# Side-chain changes in a nanobody against a Streptomyces peptidase inhibitor

The target is a Streptomyces protein of peptidase inhibitor family I36.

Target sequence, possibly a single domain: MRKSLFATAVAAAATAAVLLPTGPAASSPARPSATCAIDHFCLYENANGTGRRGSYMKGTDDVKRQGLRAARSAWNRTNQYWCVWSQDEYRGTKVIVQPNEGLKNLGGAYRSALPASSIRC

Starting nanobody, numbered sequentially along the chain: EVQLVESGGGLVQTGDSLRLSCAASGSITDIYLMAWFRQAPGKQRELVARVSDDGSTKYADFAKVRFTISRDTAKQTVYLQMSSLRPEDTAVYYCAVIWDALRYWGQGTQVTVSS

Folding the sequences together gives this model.
């Protein structure tokens, strides 16, 4: 026959201040890899695939259409060569980017690009 | 390989009109850009007008009012309608195309505008 005894356990709260060391910031990891969709040619405003990106399948007469002042690096994720010109409208000096060439610095400021079936352009 | 066949040049008088034509031959698709240039004696070759595969156009300032570029994509042909011709329009007119990232030139057609 009944009698409940509630035992109230008094837990002593030990307030341990956890002092986590604020060590020197770890070396920043390498910047995330630039992105470029498969089967696209990507141009980047800055070196090393950084800054504003343009992404192309047919090319561009002027990278400003995608908000770049100029392109300084490229990533060719296509099976085609790509030719890149220093001026708009496929003018000026040019550089060739190999099919599926990894991220590449162009060695200057570039404004227009077209795919090509060969290294000729 | 792209070959360009130009026609429509000749001798005309001030105020006349001419229509230039240029057909691109060969089994080619995806001509990216078609254009007309001109070169007067002792001068550099200069753009007159160009038209892209999306239909967008660009004209030199001297051509904006008097000349019209057009293309027929099915025939791979570019036209230059020239109106109100002047003696200073006298030049060899060259067709140009961009295909496969290469620029190709026609042989040129002479346009001579007499007073």
């Amino acid at each position: 026959m009944r009698k409940s005894l509630f035992a109230t356990a008094v837990a002593a709260a030990a307030t341990a201040a956890v002092l986590l060391p604020t060590g020197p910031a770890a070396s920043s990891p390498a910047r995330p890899s630039a992105t470029c969709a498969i089967d696209h040619f990507c141009l980047y405003e800055n070196a090393n695939g950084t800054g504003r990106r343009g992404s192309y399948m047919k090319g561009t007469d002027d990278v400003k259409r995608q908000g770049l002042r100029a392109a300084r690096s490229a990533w060719n994720r296509t099976n085609q060569y790509w030719c890149v010109w220093s001026q708009d409208e496929y003018r000026g000096t040019k550089v060739i980017v190999q099919p599926n060439e990894g991220l590449k610095n162009l060695g200057g400021a570039y404004r227009s690009a077209l795919p090509a079936s060969s290294i000729r352009c | 390989e792209v070959q360009l066949v130009e026609s429509g040049g000749g001798l005309v008088q001030t105020g006349d009109s001419l229509r230039l034509s240029c057909a691109a031959s060969g089994s080619i698709t995806d001509i990216y850009l078609m254009a007309w240039f001109r070169q007067a004696p002792g001068k550099q070759r200069e753009l007159v007008a160009r038209v892209s595969d999306d239909g967008s156009t660009k004209y030199a300032d001297f051509a904006k009012v008097r000349f019209t570029i057009s293309r027929d994509t099915a025939k791979q042909t570019v036209y230059l309608q020239m109106s109100s011709l002047r003696p200073e329009d006298t030049a060899v007119y060259y067709c140009a195309v961009i295909w496969d990232a290469l620029r190709y030139w026609g042989q040129g057609t002479q346009v001579t505008v007499s007073s």

All structures and outcomes described here are computational predictions, not laboratory measurements.

## 1. S52→L

If S52→L is introduced into the binder's CDR2, binding is predicted to improve. Neither serine nor leucine makes a steady contact with the target, but the binder's L33, in CDR1, now packs against the target's Y90. The benefit may therefore be indirect, with the larger hydrophobic side chain helping to position the neighbouring loop. This variant becomes the running best.

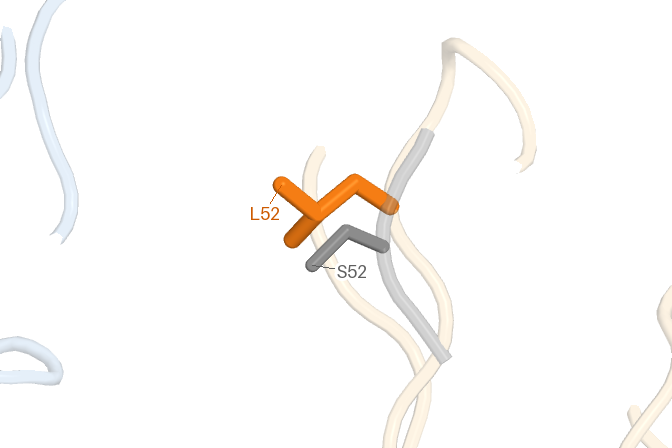
S52→L, with the old side chain in gray and the new one in orange; target residues, blue in these close-ups, are too distant to appear here. In every panel, a dashed line is a polar contact in that particular model; the text goes by what most predictions agree on, which may be fewer bonds.

## 2. L102→R

Following L102→R in CDR3, the binder is predicted to bind about as strongly as before. Leucine rests against the target's R120 and C121. Arginine keeps only the contact with R120 and brings two positive charges close together. Its long side chain may pack well enough to offset that repulsion. The running best keeps leucine.

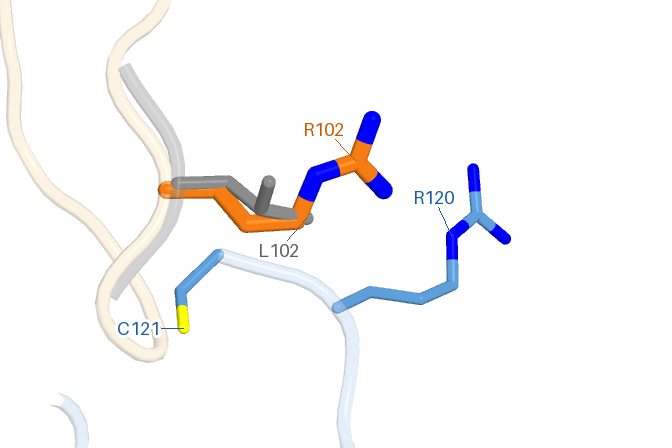
L102→R beside the target's R120 and C121.

## 3. R50→H

The thing to know about R50→H, in CDR2, is that it greatly weakens the predicted interaction. Arginine forms salt bridges with the target's D61 and E89, despite lying near the target's positive R65. Histidine touches D61 and hydrogen-bonds to E89, but it is shorter and mostly uncharged, and the loss of both salt bridges probably explains the result. R50 stays.

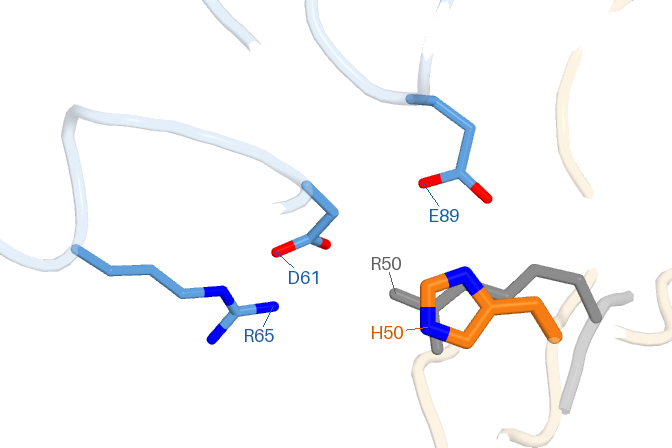
R50→H with the target's D61, R65 and E89.

## 4. R103→H

If R103→H is made in CDR3, binding is expected to weaken sharply. Arginine donates a hydrogen bond to the backbone of the target's E89. Histidine bonds to the backbone of the target's Y90 instead and packs against W85 and Y90. These new contacts apparently cannot replace arginine's reach, or its charge beside an acidic loop. The change is dropped.

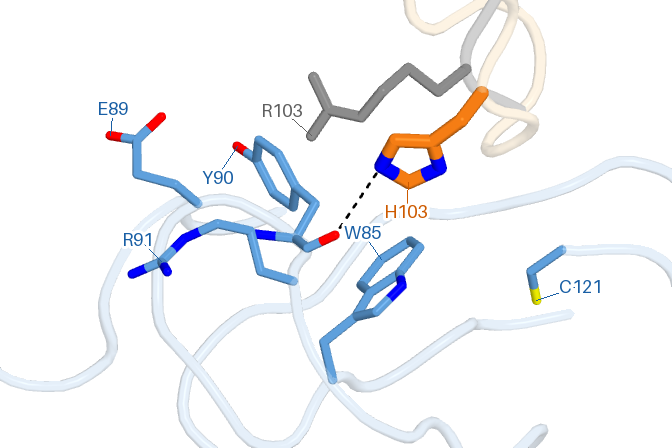
R103→H among the target's W85, E89, Y90, R91 and C121.

## 5. R103→Q

Following R103→Q, the modelled binder holds the target far more weakly. Like histidine, glutamine exchanges the bond to the target's E89 backbone for one to Y90. The binder's A101 also loses contact with the target's A116. Two different polar replacements thus behave alike, suggesting that hydrogen bonding alone is not enough here. Arginine is retained.

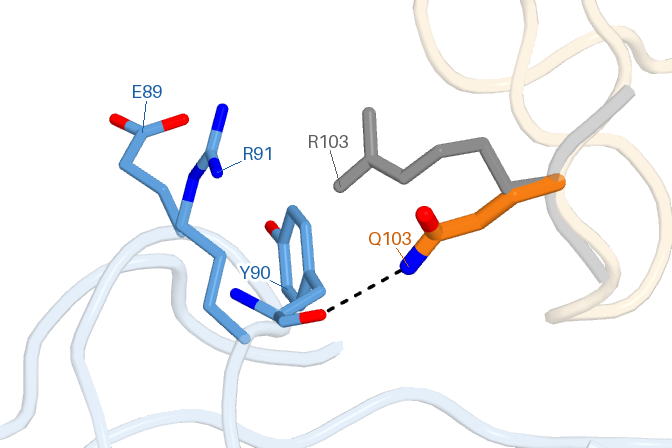
R103→Q near the target's E89, Y90 and R91.

## 6. W99→R

The main point about W99→R, in CDR3, is that it strengthens the predicted interaction. Neither side chain touches the target consistently, so the contacts do not explain the gain. An effect on loop shape or overall charge is possible. R99 joins L52 in the running best.

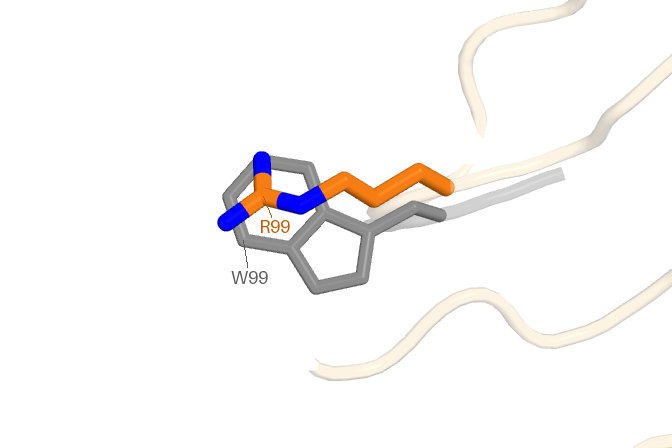
W99→R, with no target residue near enough to be drawn.

## 7. A101→E

If A101→E is introduced into CDR3, predicted binding falls steeply. Alanine sits against the target's A116, whereas the glutamate variant cannot be placed on the target with confidence. A methyl group suits a close nonpolar contact, and a longer, charged side chain would probably be crowded and poorly solvated there. The running best keeps A101.

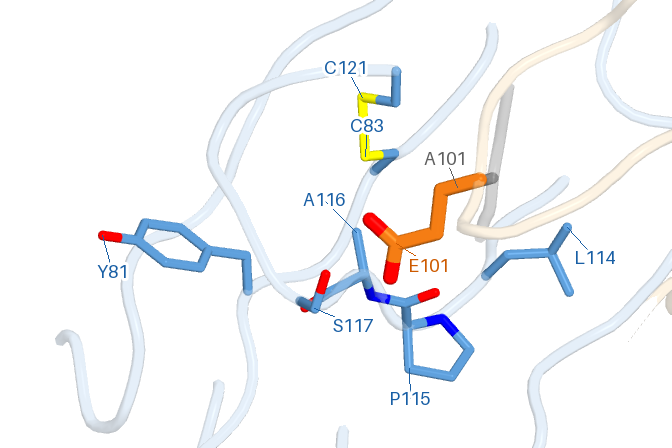
A101→E laid onto the earlier design's pose, with target residues including C83, L114, P115 and A116.

## 8. L102→Y

Following L102→Y, the binder is predicted to bind more strongly. Tyrosine preserves leucine's packing against the target's R120 and C121, and R120 gains a salt bridge from the binder's framework residue E1 and a hydrogen bond from its Y104. The binder's D100 also packs against the target's S117. An aromatic ring is a good partner for arginine and may hold R120 where the other side chains can reach it. Y102 is carried forward.

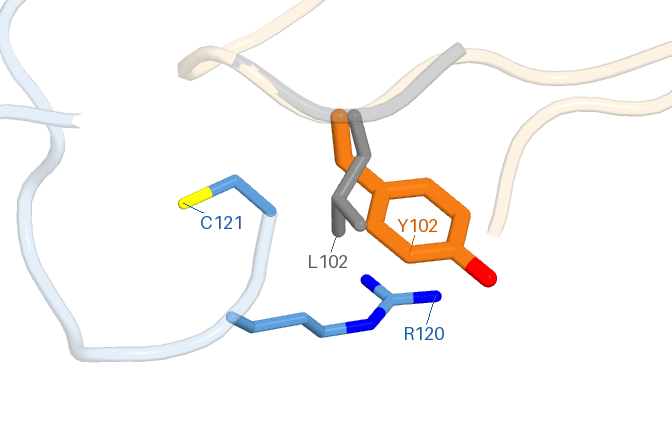
L102→Y next to the target's R120 and C121.

## 9. D100→Y

The thing to know about D100→Y, in CDR3, is that it severely weakens the modelled interaction. Aspartate packs against the target's S117 and hydrogen-bonds to both its side chain and its backbone. With tyrosine, no reliable binding arrangement emerges. A bulky ring seems unable to reproduce the paired bonds of a compact carboxylate, and D100 stays.

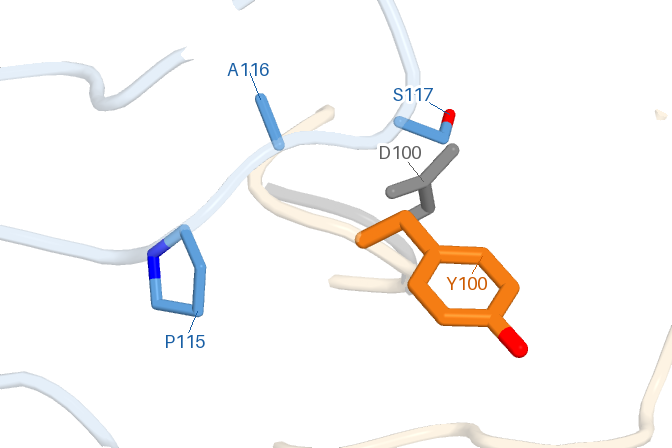
D100→Y with the target's P115, A116 and S117.

## 10. Y102→K

If Y102→K is introduced, binding is expected to weaken. Tyrosine packs against the target's R120 and C121, but lysine only grazes them, and the binder's E1 and Y104 both lose their bonds to R120. Since arginine roughly matched leucine here, positive charge alone is an unlikely explanation; the loss of a broad packing surface probably matters more. The running best keeps tyrosine.

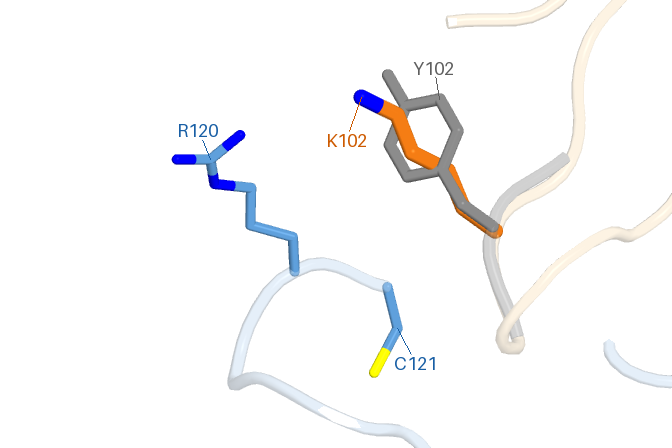
Y102→K beside the target's R120 and C121.

## 11. I98→V

Following I98→V in CDR3, predicted binding is weaker. Isoleucine packs against the target's Y90, while valine, one carbon smaller, loses that contact and only brushes the target's L114. The binder's D100 also stops packing against the target's S117, and its R103 loses a bond to the Y90 backbone. A small gap here may loosen much of the loop. I98 is retained.

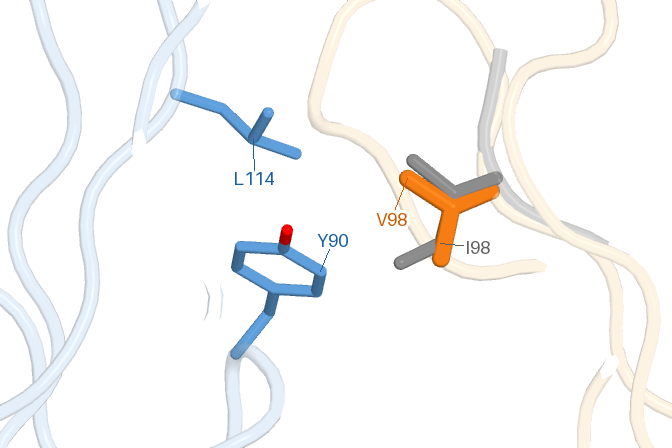
I98→V with the target's Y90 and L114.

## 12. L33→F

The main point about L33→F, in CDR1, is that it weakens the computed interaction. Both side chains pack against the target's Y90, but with phenylalanine the binder's K58 no longer packs against the target's E89. The larger ring may shift this part of the interface without adding a useful contact. Leucine stays.

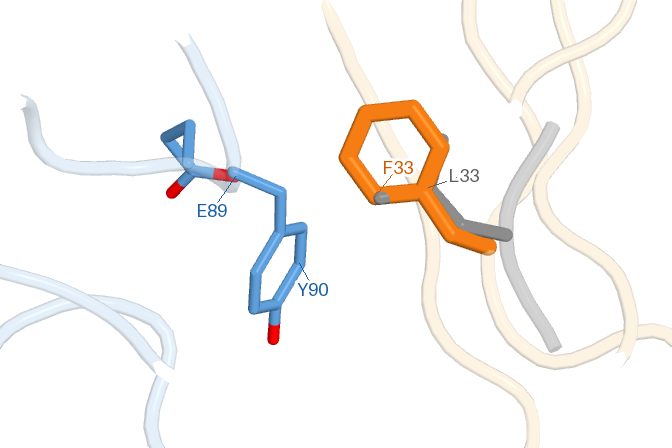
L33→F near the target's E89 and Y90.

## 13. Y104→L

If Y104→L is made in CDR3, binding is predicted to weaken. Tyrosine hydrogen-bonds to the target's R120, whereas leucine has no polar side-chain group and makes no lasting contact. The binder's A101 gains packing against the target's L114, but this apparently does not compensate. The running best keeps Y104.

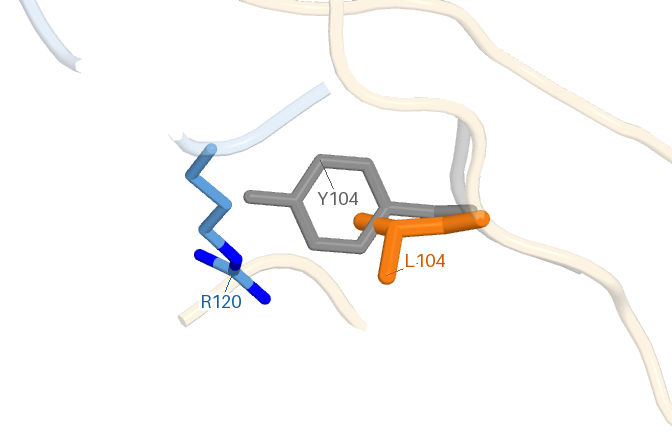
Y104→L and the target's R120.

## 14. D100→M

Following D100→M, the binder is expected to bind far more weakly. Methionine still packs against the target's S117 but loses both of aspartate's hydrogen bonds, and the binder's Y104 loses its bond to the target's R120. Together with the tyrosine variant, this suggests that the position needs a short, strong hydrogen-bond acceptor. The change is dropped.

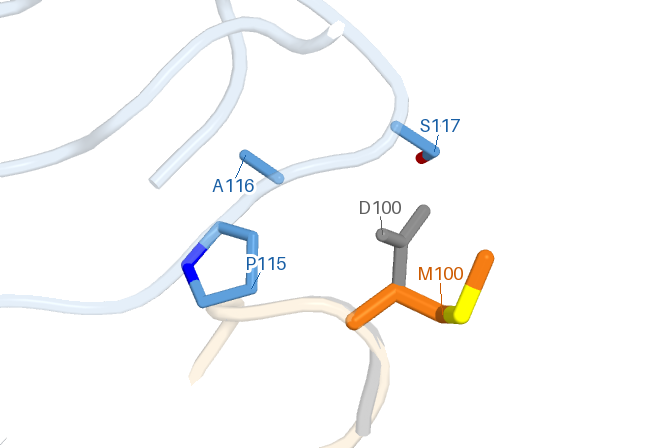
D100→M beside the target's P115, A116 and S117.

## 15. K58→Y

The thing to know about K58→Y, in the binder's CDR2, is that it greatly weakens predicted binding. Lysine forms salt bridges with the target's D88 and E89 and packs against E89. The tyrosine variant has no dependable placement on the target, probably because a neutral ring cannot pair with these two acidic residues as lysine does. Lysine is kept.

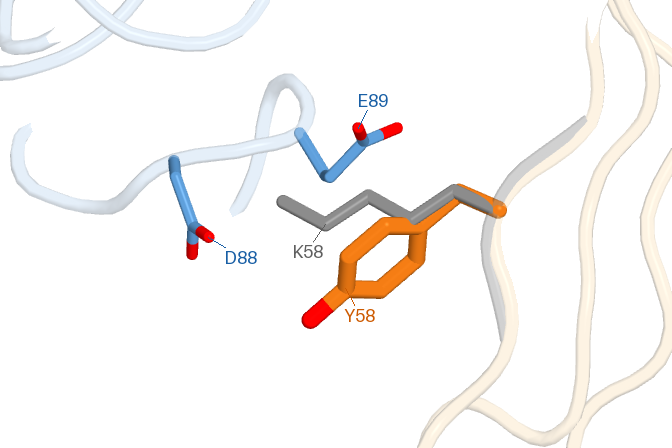
K58→Y laid onto the earlier design's pose, with the target's D88 and E89.

## 16. A101→W

If A101→W is introduced, binding is predicted to weaken drastically. Alanine's close fit against the target's A116 gives way to a complex that cannot be modelled confidently. An acidic and an aromatic side chain have now had the same effect here, which points to limited space as the shared cause. A101 stays.

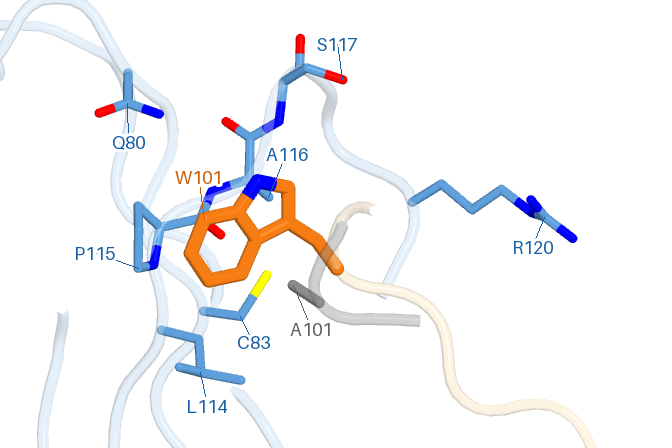
A101→W laid onto the earlier design's pose, with target residues including C83, L114, A116 and R120.

## 17. R50→Y

Following R50→Y, the computed interaction is much weaker. Arginine bridges the target's D61 and E89 and packs against E89, whereas with tyrosine the binder's position becomes uncertain. Tyrosine, like histidine, can form hydrogen bonds but lacks arginine's long, positively charged side chain, which this acidic pair appears to need. R50 is retained.

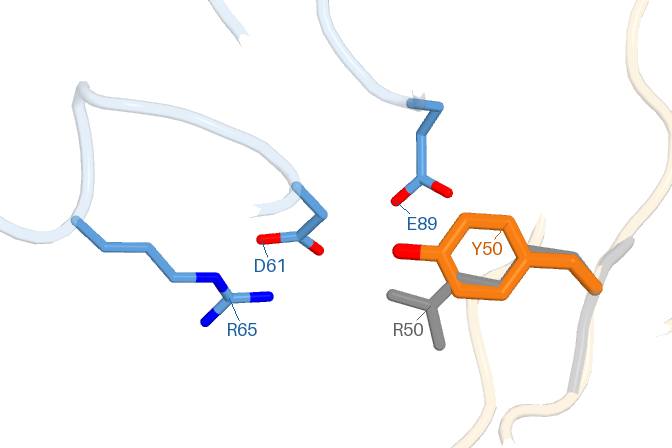
R50→Y laid onto the earlier design's pose, with the target's D61, R65 and E89.

## 18. I98→W

The main point about I98→W is that it sharply weakens the predicted interaction. Tryptophan still packs against the target's Y90, and the binder's A101 gains contact with the target's L114. However, the binder's R50 stops packing against the target's E89, and its R103 loses the bond to the E89 backbone. The binder's K58 loses its salt bridge to the target's D88 and lies close to the target's positive R65. The large ring probably displaces the surrounding polar network. With valine apparently too small and tryptophan too large, isoleucine stays.

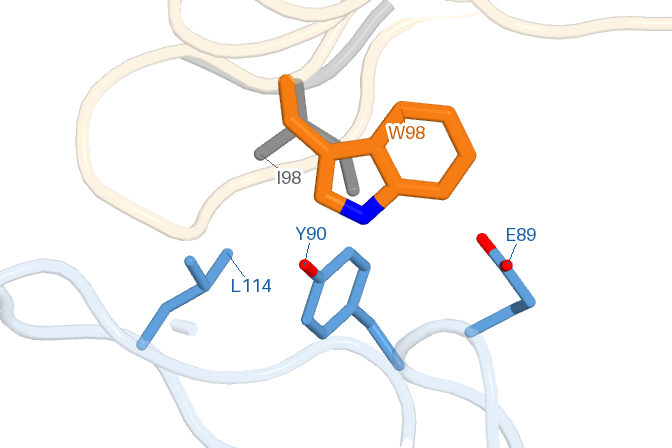
I98→W among the target's E89, Y90 and L114.

## What the target wants from a binder

The best design overall carries S52→L + W99→R + L102→Y. It is predicted to bind far better than the starting nanobody, and its interface is modelled with confidence.

Final sequence: EVQLVESGGGLVQTGDSLRLSCAASGSITDIYLMAWFRQAPGKQRELVARVLDDGSTKYADFAKVRFTISRDTAKQTVYLQMSSLRPEDTAVYYCAVIRDAYRYWGQGTQVTVSS

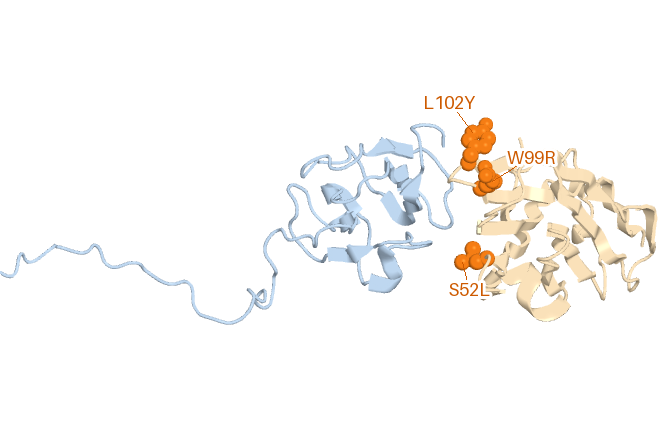
The final complex, with the target in pale blue, the binder in pale orange and the side chains that differ from the start as orange spheres.

The predictions favor long, positive side chains facing the target's acidic residues. The binder's R50 pairs with D61 and E89, its K58 pairs with D88 and E89, and its R103 bonds to the backbone of E89 and Y90. Every replacement tried at these three positions carries a large predicted cost.

Around the target's Y90, they favor hydrophobic side chains of moderate size, namely the binder's L33 and I98. The binder's Y32 also bonds to Y90 and packs against Y90 and L114, although it was never varied.

Near the target's C-terminus, they favor aspartate at binder position 100 to bond with S117, and a small alanine at 101 against A116. Tyrosine is preferred at 102 to cover R120 and C121, and at 104 to bond with R120, which the binder's E1 also engages. Leucine at 52 and arginine at 99 help in the models without steady target contacts.

The predictions argue against removing the positive charges at binder positions 50, 58 and 103, giving up the hydrogen bonds at 100 and 104, adding bulk at 33, 98 or 101, and thinning the packing at 98 or 102.